Changing a minibinder against a four helix bundle protein

The target is a four helix bundle protein from Candidatus Firestonebacteria bacterium RIFOXYC2_FULL_39_67, possibly a single domain of it: MKAERFEDLNIYKEARVLAKDIYEISRLPGFEKDFYLVGQIRRSAVSIMSNIAEGFERKGDKEFSQFLFIAKGSCGELRAQMDIIMDQGYVKDAPYKSIRNKSEKLNSMISNLIKYLRVK

The starting binder has 70 residues: MTVEEVLSRVDEDLLQAVVLYKGRQYARRNGIPFNEEAIKEGVRIFLRKSGLPPTDEIVQRLYELVEASR

In silico complex, binder last:
Amino acid sequence: MKAERFEDLNIYKEARVLAKDIYEISRLPGFEKDFYLVGQIRRSAVSIMSNIAEGFERKGDKEFSQFLFIAKGSCGELRAQMDIIMDQGYVKDAPYKSIRNKSEKLNSMISNLIKYLRVK
Amino acid sequence: MTVEEVLSRVDEDLLQAVVLYKGRQYARRNGIPFNEEAIKEGVRIFLRKSGLPPTDEIVQRLYELVEASR
């Protein structure tokens, strides 16, 4: 019987895939030299993963919800940063749309879990 | 309500997250390992809060869905 682990959560798996994509695009020629923006979007991606994991390890619905709100905020930051990345021409349309769609899906999944945790 | 009707109304990602989280809470509260009993109780909690019937057949099917996603 498997132990419960945050790694099994679909929302965590989706956040991990998103972070992998962010690290990949941030190594692209041109984009990689914008050290500030690279640092910012990597931080946003890591924050989503970290807050899901930490919230899952908390013992109460309120605590889990609080960390999920932070993860949701980081999804928003990441989406905004992707628009800057696209405007600078650092990524092509297809990777841009793919990453934005993954972030939107993840935000929706997180929002649904927050709603569940807040209902008594 | 049939199993298929319940499945059509369930967000599987939400189900999985809730069941793993609530099943873990149940296991820790009751001093038992995170086993089939704990996961099934997570499923019952999800179903009750969702207004869906926690029949043995439905609980078993959702348990299998959650375990397959891990």

The binder's second helix lies across a target site that includes Asp8 to Asn10, Phe56 to Phe64 and Met109 to Leu117. All structures and outcomes here are computed predictions, and none comes from an experiment. Changes are always in the binder, and each design is compared with the current lead, initially the starting binder.

1. What follows from lysine 49 to leucine with tyrosine 63 to methionine? Prediction: the modelled interface deteriorates. In helix 3, Leu49 still touches target Tyr116 but cannot make lysine's hydrogen bonds to the Tyr116 and Val119 backbone, a plausible cost. Position 63 has no lasting target contact either way.

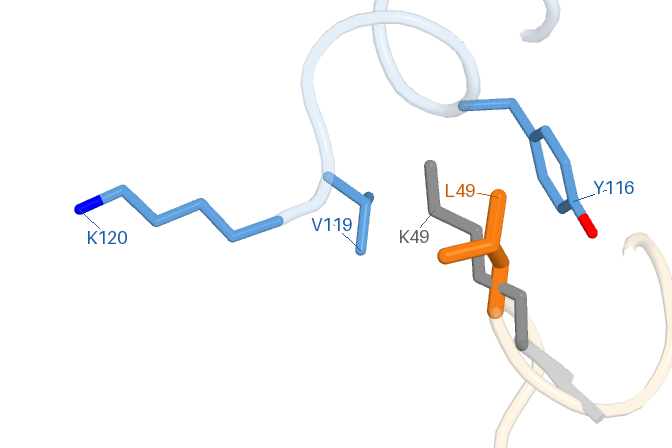
Lysine 49 to leucine near target Tyr116 and Val119, with the old side chain gray, the new one orange and target residues blue. Throughout, dashed lines are the polar contacts of just the one model drawn; the description keeps to bonds found in a majority of the models.

2. How does aspartate 13 to leucine fare alongside leucine 20 to alanine? Prediction: the pair is very harmful. Asp13 hydrogen-bonds to target Asn10, and Leu20 rests against target Asp8, Leu9 and Phe56. The changed binder cannot be placed reliably, and either replacement could be responsible.

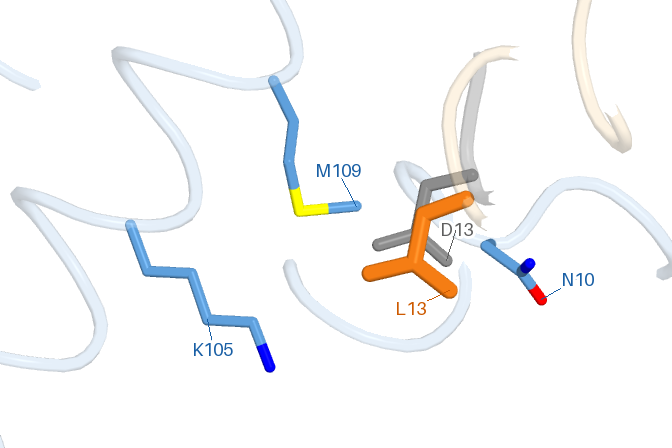
Aspartate 13 to leucine near target Asn10 and Met109.

3. What about tyrosine 21 to leucine and arginine 70 to asparagine? Prediction: binding is reduced. Tyr21 reaches target Phe56, Gly60, Asp61, Phe64 and Leu117, whereas the smaller leucine keeps only Phe64. At the binder's tail, Asn70 gives up the salt bridge to target Asp8. Both losses may matter.

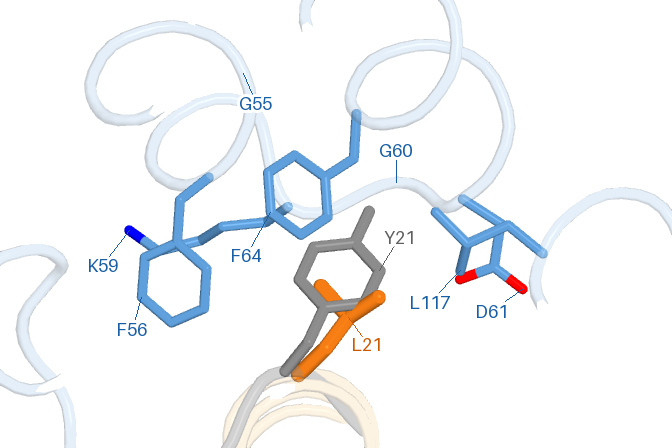
Tyrosine 21 to leucine near target Phe56, Asp61 and Phe64.

4. What does valine 18 to glutamate do? Prediction: the design is far inferior by the score. Val18 sits against target Tyr116, and with glutamate the model finds no dependable arrangement. A larger, charged side chain probably suits this hydrophobic spot poorly.

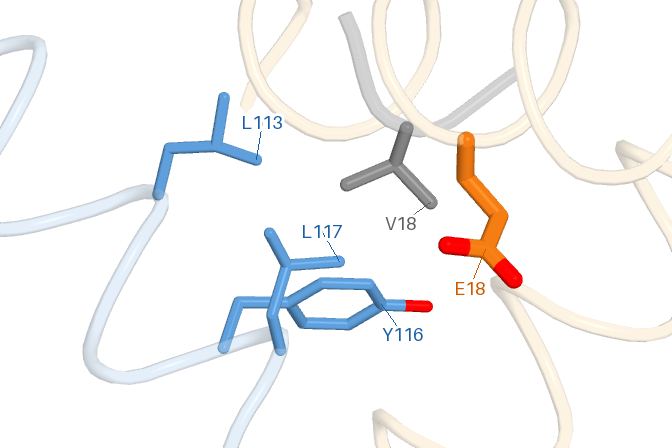
Valine 18 to glutamate near target Leu113, Tyr116 and Leu117.

5. What comes of leucine 20 to glycine with arginine 28 to glutamine? Prediction: the modelled interface deteriorates sharply. Gly20 only grazes target Leu9, and neutral Gln28 loses the salt bridge to target Glu4. Glycine may also loosen helix 2, but these effects cannot be separated.

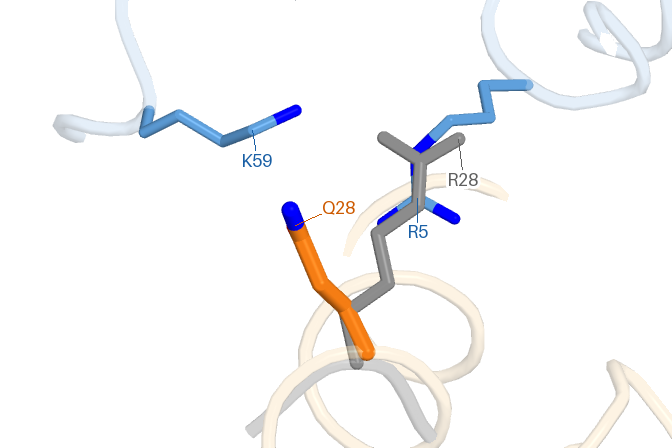
Arginine 28 to glutamine near target Arg5 and Lys59, with the old binder laid onto the new pose.

6. How do glutamate 36 to lysine and serine 69 to lysine perform? Prediction: together they are harmful. Position 36 stays off the interface. Position 69 loses its backbone hydrogen bond to target Lys13, and the binder's Arg70 loses its salt bridge to target Asp8, suggesting a displaced tail.

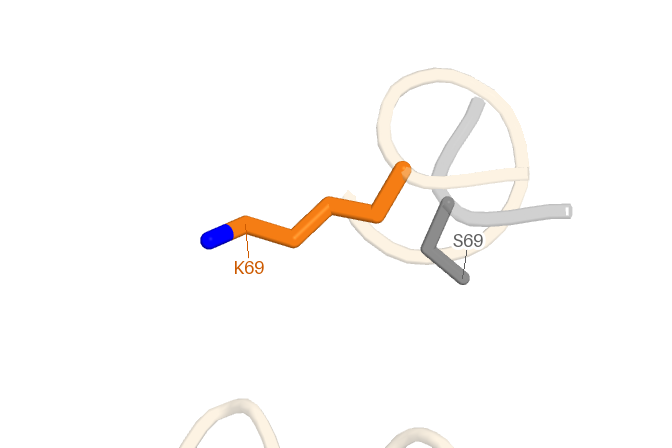
Serine 69 to lysine, with no target residue close enough to be drawn.

7. What is the effect of aspartate 13 to lysine alone? Prediction: binding is greatly reduced. Lysine gains a salt bridge to target Glu14, but the hydrogen bonds from the side chains of binder positions 13 and 16 to target Asn10 disappear. The short aspartate apparently fits this polar network better.

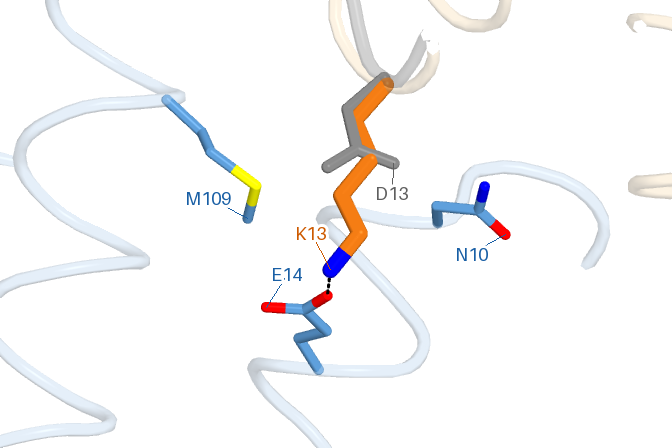
Aspartate 13 to lysine near target Asn10, Glu14 and Met109.

8. What happens with valine 18 to alanine and arginine 24 to lysine? Prediction: the modelled interface improves greatly, and this becomes the current lead. Ala18 still meets target Tyr116, which the binder's Lys22 now touches too. Lys24 keeps the salt bridge to target Glu57 and the hydrogen bond to the Phe56 backbone. Smaller side chains may let helix 2 settle better, though the contacts do not explain so large a gain or assign it to either change.

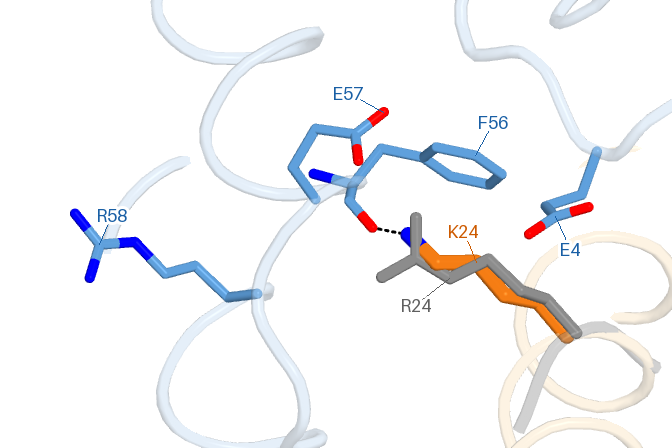
Arginine 24 to lysine near target Glu4, Phe56 and Glu57.

9. Where do leucine 14 to tyrosine and glutamine 25 to alanine leave the design? Prediction: it is much inferior by the score. Tyr14 keeps leucine's target neighbors, Asn112, Leu113 and Tyr116. Ala25 forfeits hydrogen bonds to target Asp61 and the Lys59 backbone. That is the clearer loss, although tyrosine's bulk may contribute.

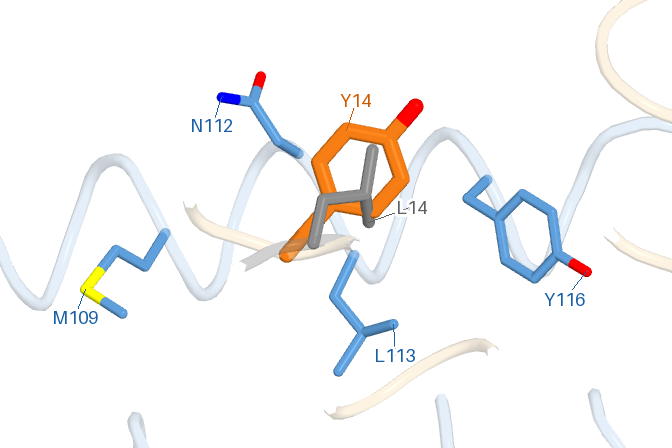
Leucine 14 to tyrosine near target Asn112, Leu113 and Tyr116.

10. What results from tyrosine 21 to tryptophan with asparagine 35 to aspartate? Prediction: binding is improved, and both changes enter the current lead. Trp21 gives up target Leu117 but keeps Phe56 and Phe64, spreads along the Arg58 to Gly60 loop and hydrogen-bonds to Asp61. The broader ring is the likelier cause, since binder loop position 35 has no persistent target contact.

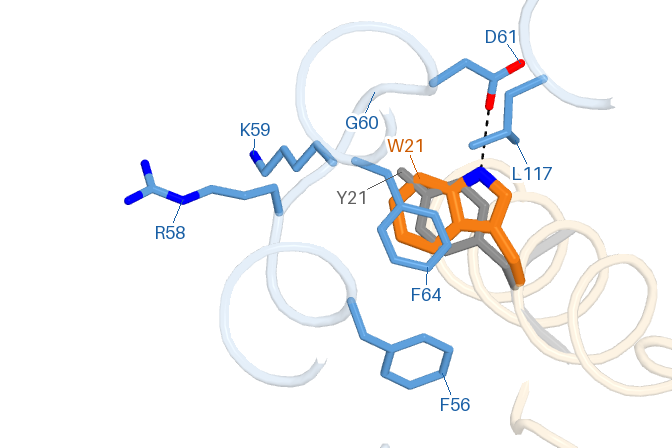
Tyrosine 21 to tryptophan near target Phe56, Asp61 and Phe64.

11. How does aspartate 11 to histidine do with lysine 24 to tryptophan? Prediction: the combination is strongly harmful. Loop position 11 loses only a faint contact with target Asn112. Trp24 still touches target Phe56 but loses the hydrogen bond to its backbone and the contact with Glu4. These acidic surroundings probably prefer a flexible, positive side chain.

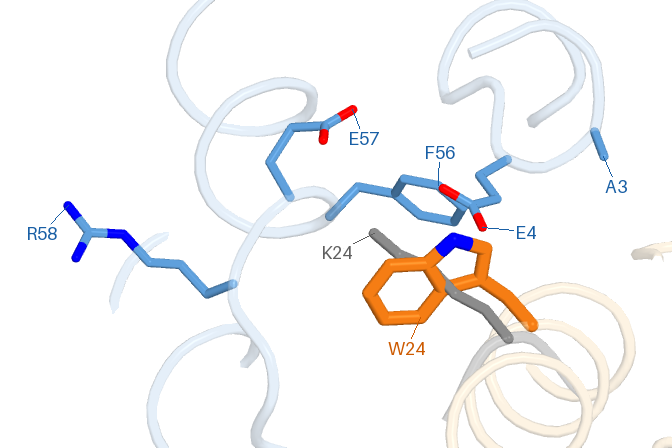
Lysine 24 to tryptophan near target Glu4, Phe56 and Glu57.

12. What about tryptophan 21 to tyrosine with phenylalanine 34 to tyrosine? Prediction: the modelled interface deteriorates. Tyr34 lies against target Ala3 and Glu4, as phenylalanine does. Tyr21 regains target Leu117 and hydrogen-bonds to the loop backbone, but loses the Asp61 bond and tryptophan's close fit along the loop. This supports tryptophan without isolating its effect.

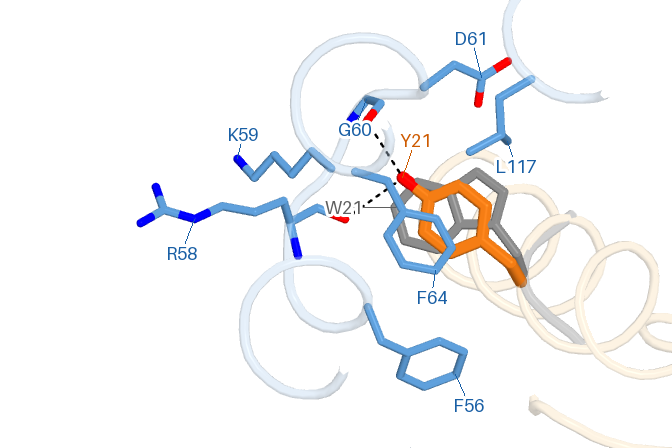
Tryptophan 21 to tyrosine near target Phe56, Asp61 and Leu117.

13. What follows from aspartate 13 to glycine and phenylalanine 46 to methionine? Prediction: binding is sharply reduced. Met46, in helix 3, preserves the contact with target Tyr116. Gly13 loses the hydrogen bond to target Asn10 and only brushes Met109. As in design 7, losing aspartate looks costly, though methionine may share the blame.

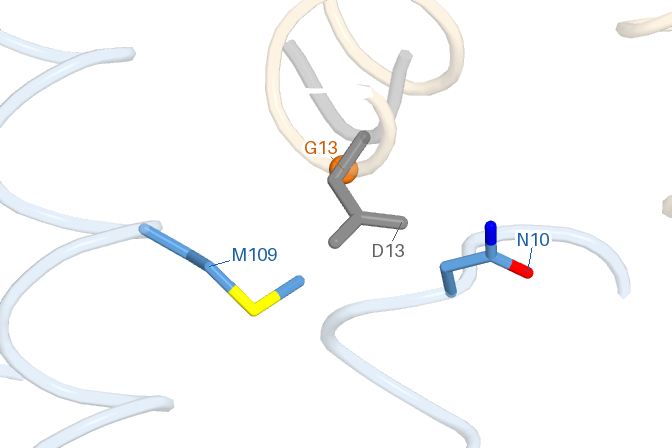
Aspartate 13 to glycine near target Asn10 and Met109.

14. How do leucine 14 to valine and tryptophan 21 to asparagine fare? Prediction: the design is far inferior by the score. Val14 retains target Leu113 and Tyr116. Asn21 keeps the hydrogen bond to target Asp61 and the Phe64 contact, but leaves Phe56 and the loop. The bond alone seems no substitute for a large ring.

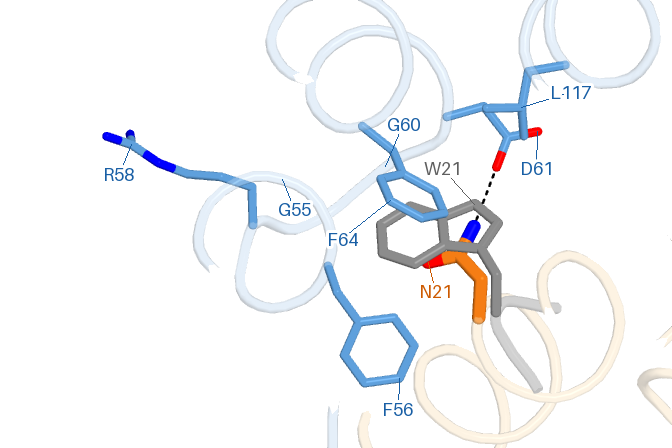
Tryptophan 21 to asparagine near target Phe56, Asp61 and Phe64.

15. What does isoleucine 45 to valine do? Prediction: it is harmless, with binding essentially unchanged, and the current lead stays. Both residues only skim target Tyr116 from helix 3, so one methyl group probably matters little.

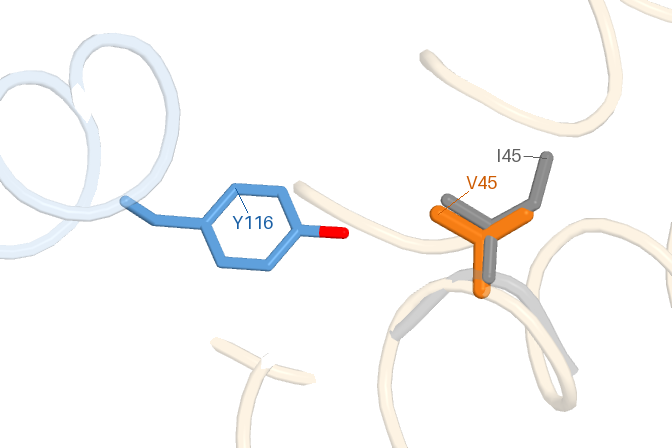
Isoleucine 45 to valine near target Tyr116.

16. What is the effect of glutamine 16 to asparagine? Prediction: it is helpful and joins the current lead. Asn16 keeps the hydrogen bonds to the backbone of target Asp8 and Asn10, while dropping the one to the Asn10 side chain. The binder's Leu20 gains contact with target Asp8. The shorter amide may allow a snugger fit.

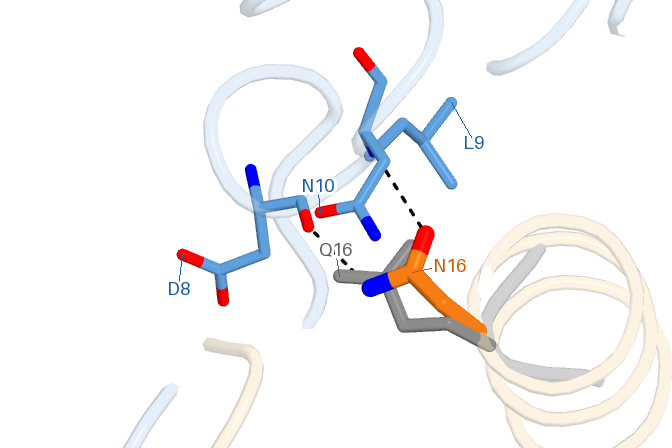
Glutamine 16 to asparagine near target Asp8, Leu9 and Asn10.

Design 16 is the best overall, far superior to the start by the score and with a confidently modelled interface. It carries Asn16, Ala18, Trp21, Lys24 and Asp35: MTVEEVLSRVDEDLLNAAVLWKGKQYARRNGIPFDEEAIKEGVRIFLRKSGLPPTDEIVQRLYELVEASR

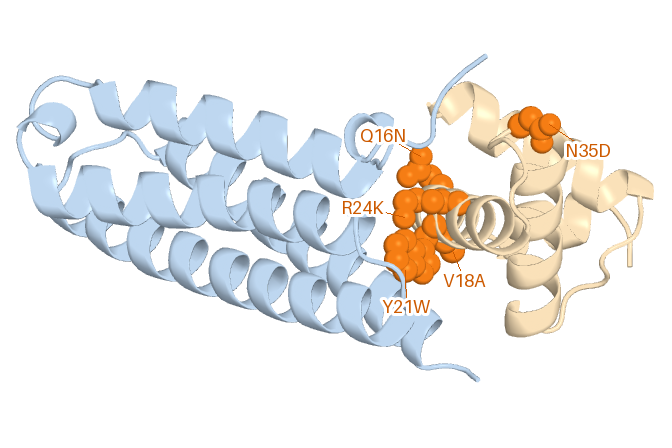
The final complex, with the target pale blue, the binder pale orange and side chains that differ from the start as orange spheres.

For this target, the predictions favor an interface carried by binder helix 2. They favor aspartate at 13 and asparagine at 16 facing target Asp8 to Asn10, and tryptophan at 21 against target Phe56, Phe64 and the loop between them. On evidence from paired changes, they also favor leucine at 14 and alanine at 18 by target Tyr116, leucine at 20 by target Leu9, and lysine at 24 by target Glu4 and Phe56. The polar contacts of binder Gln25, Arg28, Lys49, Ser69 and Arg70 appear worth keeping.

The predictions most directly disfavor lysine at 13 and glutamate at 18. Paired changes further argue against other replacements of Asp13, smaller side chains at 20 or 21, and tryptophan at 24.